Mutating a nanobody against adenosylcobinamide kinase

The starting design was a nanobody modelled against adenosylcobinamide kinase from Desulfomicrobiaceae, with CDR2 and the adjoining framework lying along an exposed strand of the enzyme. All structures here are predictions, and every outcome was computed from them rather than measured. Residues are numbered sequentially along each chain.

Target sequence: MVELILGGAASGKSRFAVERLLSFPHPVFLATGKAHDLGFREQIEAHRRERPEHLPVVECGVHLAAALRSLQGTSVLVESLDFWAFAALDAGVWSAESAALMDVVENWRQGRLLMVSQEMGLSPLVMDAGARRLARALGGLHQKLAAVCQHVYLVVAGLPQTLK

Starting nanobody: QVQLVESGGRLVQTGGSLRLSCAASGDISGIDVMGWFRQAPGKEREFVAAIHREYGFTYYADSVAGRFTISRDNAKNTVALQMNSLKPEDTAIYYCAAGKLILRLDQADYWGQGTQVTVSS

The nanobody's Thr58 and Tyr60 formed backbone hydrogen bonds with the target's Glu59 and Val57, while its Asp62 made a salt bridge to Arg48. Its Tyr55 and Phe57 leaned on a neighbouring helix, and CDR3 reached the target's His26, Pro56 and Leu71. Each mutant was built from and compared with the best design so far, called the reference. Mutations always refer to the nanobody.

The first mutant, L103R, replaced a CDR3 leucine that rested on the target's Pro56. It was far less likely to bind, by the model, and was dropped. No reliable pose emerged, perhaps because a long, charged side chain suits this nonpolar spot poorly.

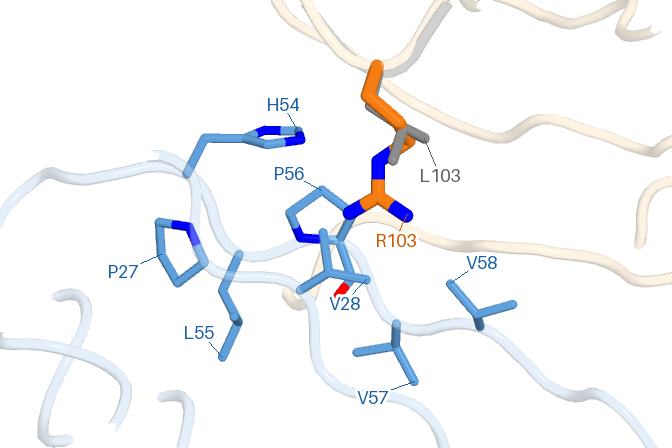
L103R laid onto the earlier pose near target Val28, Pro56 and Val58, with the old side chain gray, the new one orange and target residues blue. The close-ups each come from a single predicted structure, whose polar contacts are dashed; the text follows the consensus of the predictions, so the two can differ.

T58K changed the CDR2 threonine whose backbone paired with the target's Glu59. The mutation was expected to enhance affinity, and this mutant became the reference. Lys58 kept the same backbone bond. Its positive charge may complement the glutamate, although no salt bridge appeared.

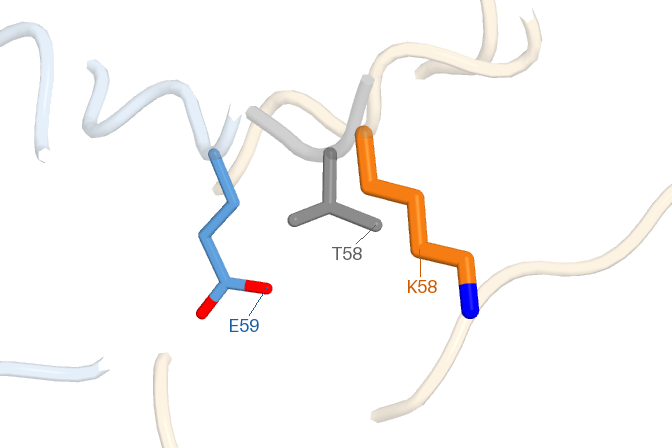
T58K beside target Glu59.

Y55F/K58T/L103F altered residues touching the target's Ala66, Glu59 and the Val28/Pro56 pair, respectively. Far inferior by the score, it was discarded. The model could not place it with confidence, and blame cannot be divided among the lost hydroxyl, the lost lysine and the added bulk at 103.

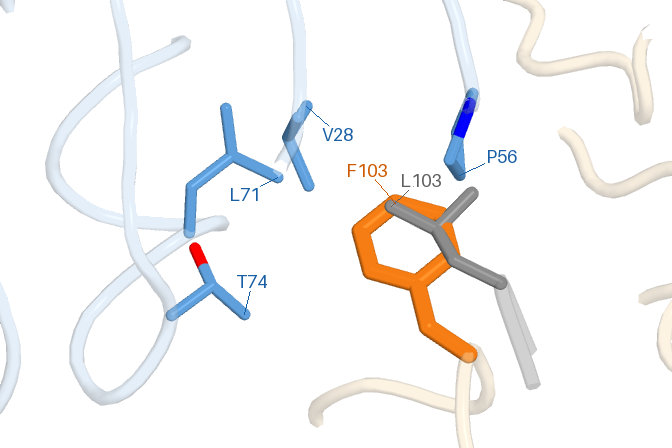
L103F among target Val28, Pro56, Leu71 and Thr74.

K58R/Y59Q/L101N changed the lysine paired with target Glu59, a tyrosine lying on Val58 and a leucine lying on Leu71. Predicted affinity was essentially unchanged, so the reference stood. Arg58 kept the backbone bond, Gln59 only grazed target Pro56 and Val57, and Asn101 found no lasting partner. The nanobody's Tyr60 lost its backbone bond, while Tyr55 and Leu103 gained contacts with target His63 and Leu71. Gains and losses may have cancelled.

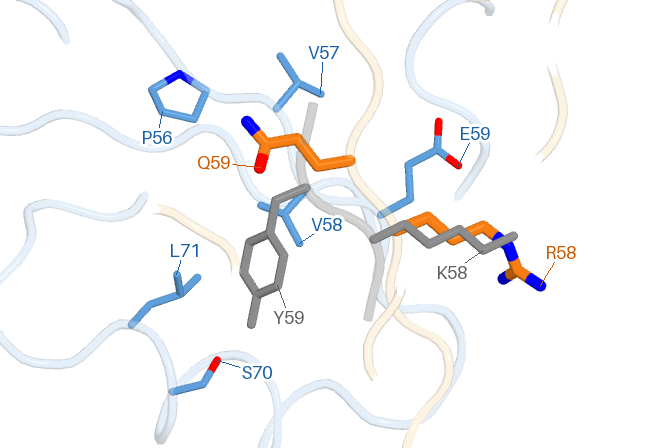
K58R and Y59Q along target Pro56 to Glu59, near Ser70 and Leu71.

Y59S shrank the CDR2 tyrosine that covered the target's Val58. It was predicted to destabilize the complex and was not kept. Ser59 still touched Val58 and hydrogen-bonded to the backbone of Val57, but the nanobody's Tyr60 lost its own bond to that residue. In this background, the exchange may have weakened the strand pairing.

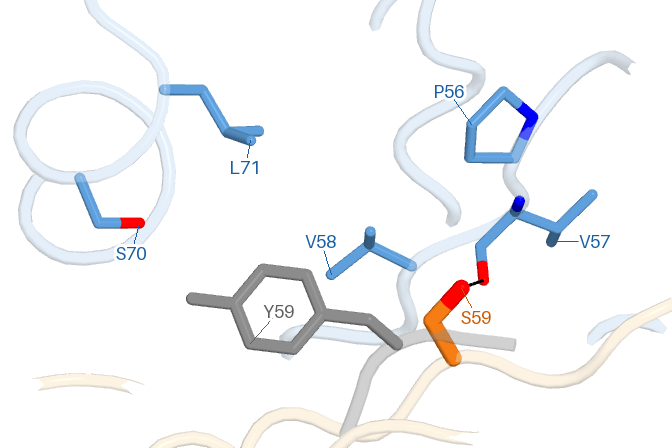
Y59S near target Val57, Val58, Ser70 and Leu71.

H52D put an acid in place of a CDR2 histidine that just brushed the target's Ser70. The model rated binding much less likely, leaving the reference in place. Asp52 made no persistent contact, and the nanobody's Leu101 came away from target Leu71. So large an effect from so marginal a residue suggests an indirect influence on nearby side chains.

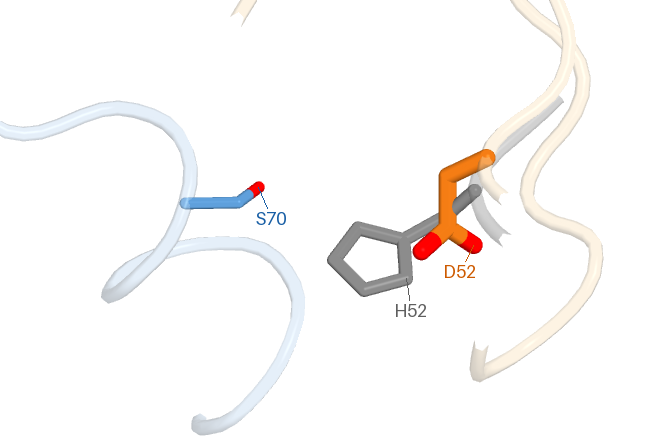
H52D near target Ser70.

F57L/Y59F/L103F changed a phenylalanine nestled against target Cys60, His63, Ala66 and Ala67, the tyrosine on Val58, and the leucine on Val28 and Pro56. The combination was expected to reduce affinity sharply and was rejected. It gave no dependable pose. Both mutants containing Phe103 had behaved this way, which casts suspicion on that mutation without isolating it.

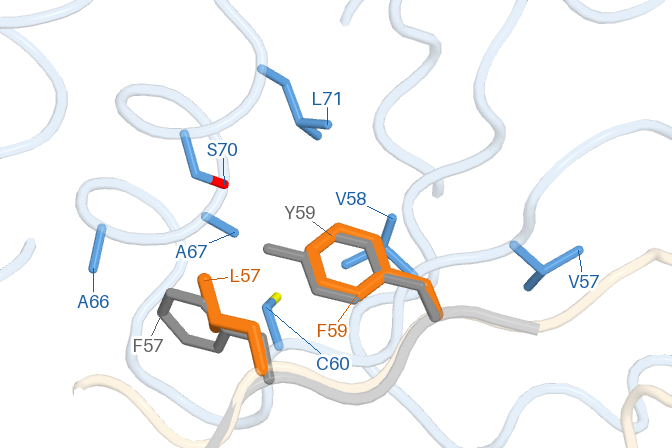
F57L and Y59F near target Val58, Cys60, Ala66, Ala67 and Ser70.

Y55R exchanged the CDR2 tyrosine resting on the target's Ala66 for arginine. This mutant was inferior by the score and was set aside. Arg55 still reached Ala66, but a flexible, charged chain probably covers a small nonpolar surface less well than a ring does.

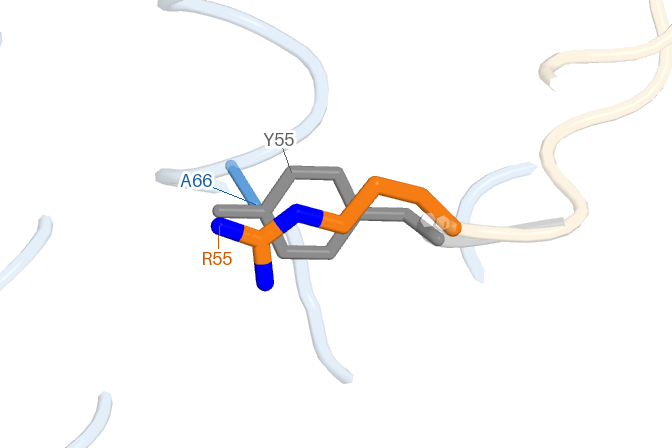
Y55R beside target Ala66.

V33A/H52D/Y59S combined a change to a CDR1 valine that had no stable target contact with changes to the histidine near target Ser70 and the tyrosine on Val58. Together they were predicted to stabilize the complex, and all three entered the reference. Neither Ala33 nor Asp52 held a target contact, Ser59 stayed on Val58, and the nanobody's Tyr55 gained target His63. This time Tyr60 kept its backbone bond. Since H52D and Y59S had each scored poorly alone, the gain presumably depended on how the residues fitted together. The share due to V33A is unknown.

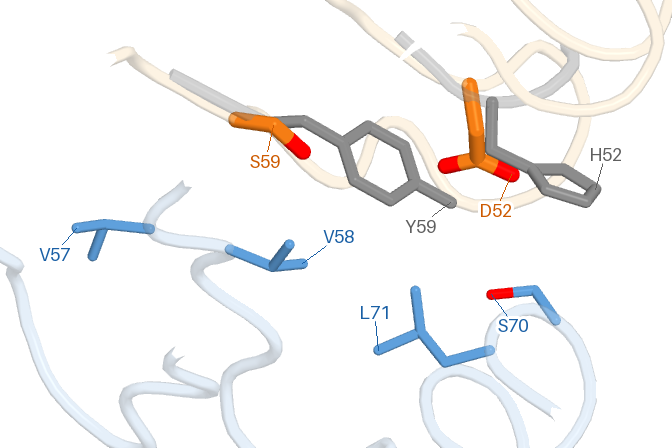
Y59S and H52D near target Val57, Val58, Ser70 and Leu71.

Y55G removed the side chain that now lay against the target's His63 and Ala66. Predicted affinity fell steeply, and the tyrosine was retained. Gly55 had no steady contact and the pose shifted. The nanobody's Asp52 and Phe57 picked up target Ser70, while its framework residues Glu46 and Phe47 let go of His54 and Pro56. The ring may therefore help fix the orientation of the whole nanobody.

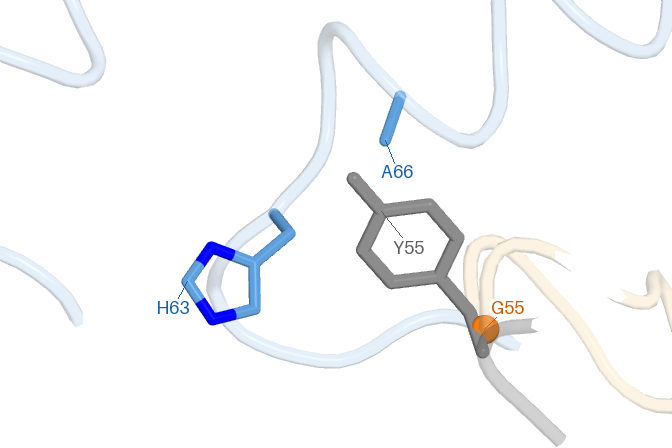
Y55G near target His63 and Ala66.

S59Y restored tyrosine where serine touched the target's Val58. By the model, this mutant was far less likely to bind, so serine stayed. Tyr59 lay on Val58 and even hydrogen-bonded to target Ser70, but the nanobody's Leu103 lost Val28. Both mutants pairing Tyr59 with Asp52 had now fared very badly, suggesting that the preferred side chain at 59 depends on its neighbours.

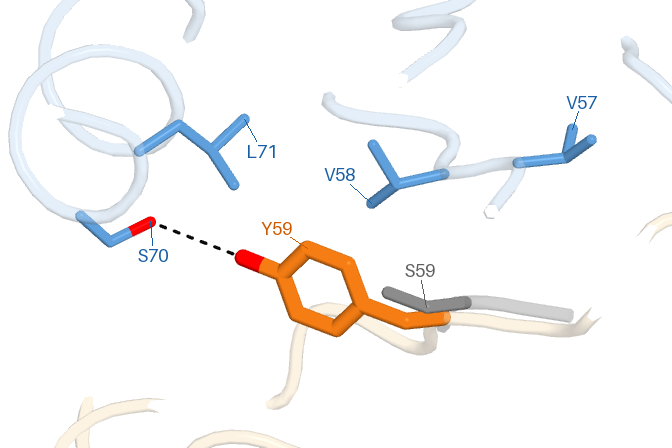
S59Y near target Val57, Val58, Ser70 and Leu71.

F57L, on its own, replaced the ring set against target Cys60, His63, Ala66 and Ala67. The score hardly moved, and Phe57 remained in the reference. Leu57 kept all those partners except Ala66, while the nanobody's Ala61 slipped off target His54. This patch apparently accepts a sizeable hydrophobic group whether or not it is aromatic.

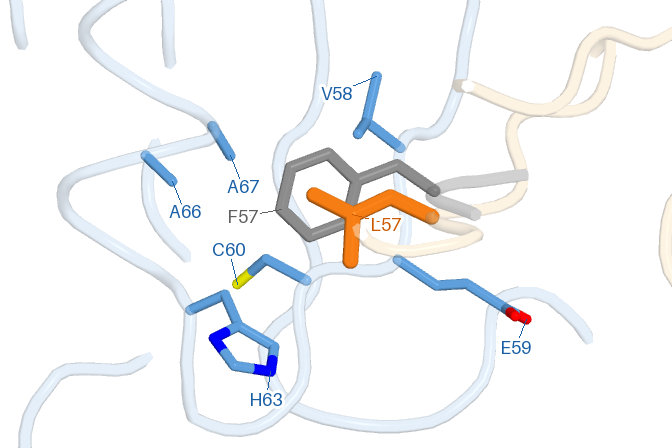
F57L against target Cys60, His63, Ala66 and Ala67.

L101Q made a polar residue of the CDR3 leucine that packed against the target's Leu71. The result was superior by the score and became the reference. Gln101 traded that packing for a hydrogen bond to the backbone of target Ser70. Glutamine may have the reach for this bond that the shorter asparagine lacked, though asparagine was tried only alongside other mutations.

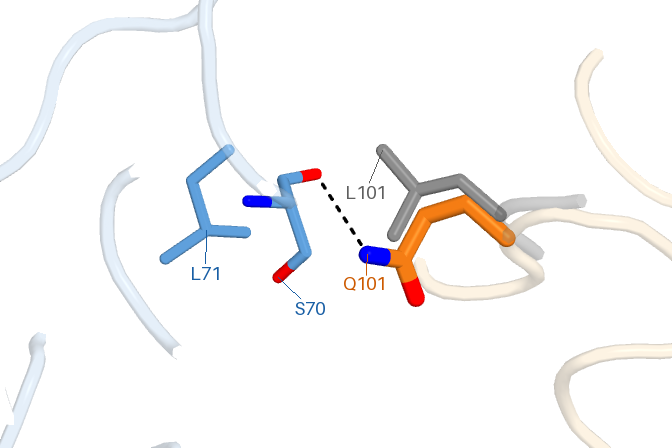
L101Q beside target Ser70 and Leu71.

R104Y replaced a CDR3 arginine that both touched and hydrogen-bonded to the target's His26. The change was expected to reduce affinity and was not adopted. Tyr104 merely skimmed target Thr74. The nanobody's Phe47 also left Pro56, and Ser59 took over from Tyr60 in bonding to the Val57 backbone. Losing the hold on His26 may have unsettled the strand pairing.

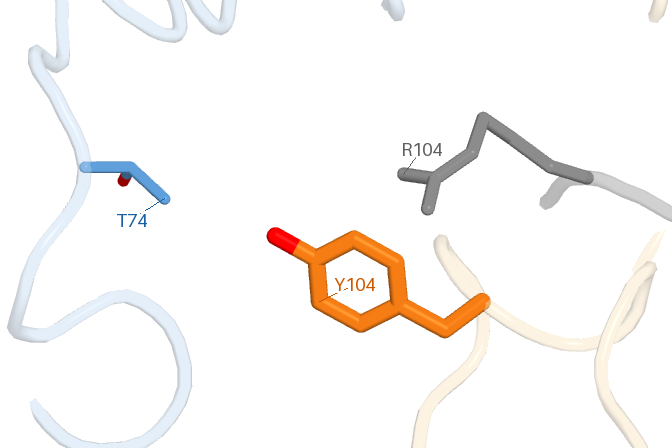
R104Y near target Thr74, with the old nanobody laid onto the new pose.

Y55L put leucine in place of the tyrosine on target His63 and Ala66. The model predicted a less stable complex, and the reference was kept. Leu55 scarcely reached Ala66, so hydrophobic character alone seemed insufficient without the ring's length and breadth.

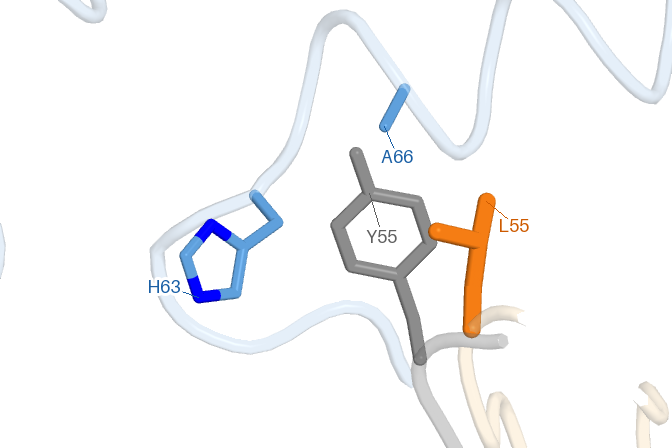
Y55L near target His63 and Ala66.

Y55S substituted a small hydroxyl-bearing side chain for the same tyrosine against target His63 and Ala66. It proved far inferior by the score and was abandoned. Ser55 made no lasting contact, and the nanobody's Asp62 came close to the like-charged target Glu45. As with glycine, the side chain was probably too small to span the gap.

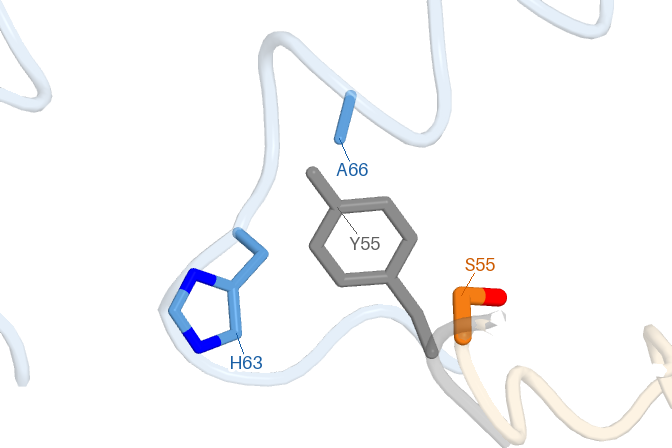
Y55S near target His63 and Ala66.

The best design overall carried V33A/H52D/T58K/Y59S/L101Q. It had a confidently predicted interface and was far more likely to bind than the starting nanobody, by the model.

Final nanobody: QVQLVESGGRLVQTGGSLRLSCAASGDISGIDAMGWFRQAPGKEREFVAAIDREYGFKSYADSVAGRFTISRDNAKNTVALQMNSLKPEDTAIYYCAAGKQILRLDQADYWGQGTQVTVSS

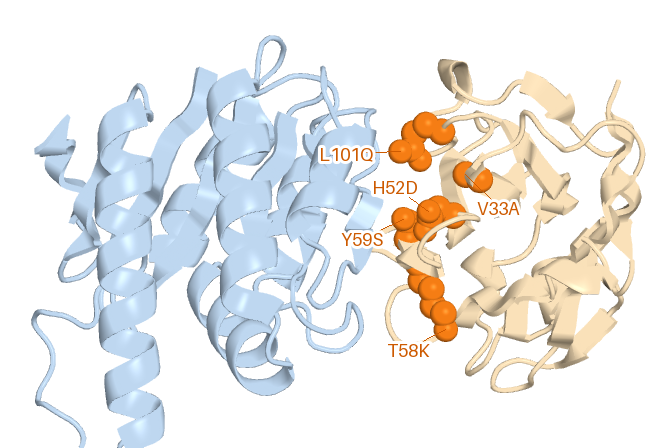
The final complex, with the target pale blue, the nanobody pale orange and the side chains that differ from the start as orange spheres.

For this target, the predictions favor a nanobody that pairs its backbone at 58 and 60 with the target's Glu59 and Val57, with lysine preferred to threonine at 58. Framework Asp62 against target Arg48 and Leu55, and Phe47 on Pro56, support that arrangement in the model, although neither was mutated. Around the target's His63, Ala66 and Ala67, the predictions favor tyrosine at 55 and a substantial hydrophobic residue, phenylalanine or leucine, at 57. In CDR3 they favor Gln101 for the target's Ser70 backbone, Leu103 for Val28 and Pro56, and Arg104 for His26.

They argue against small, aliphatic or positively charged residues at 55, arginine and possibly phenylalanine at 103, and tyrosine at 104. Ala33, Asp52 and Ser59 are best carried as a set, because Ser59 was favored only in that company and Asp52 scored poorly in both mutants that paired it with Tyr59.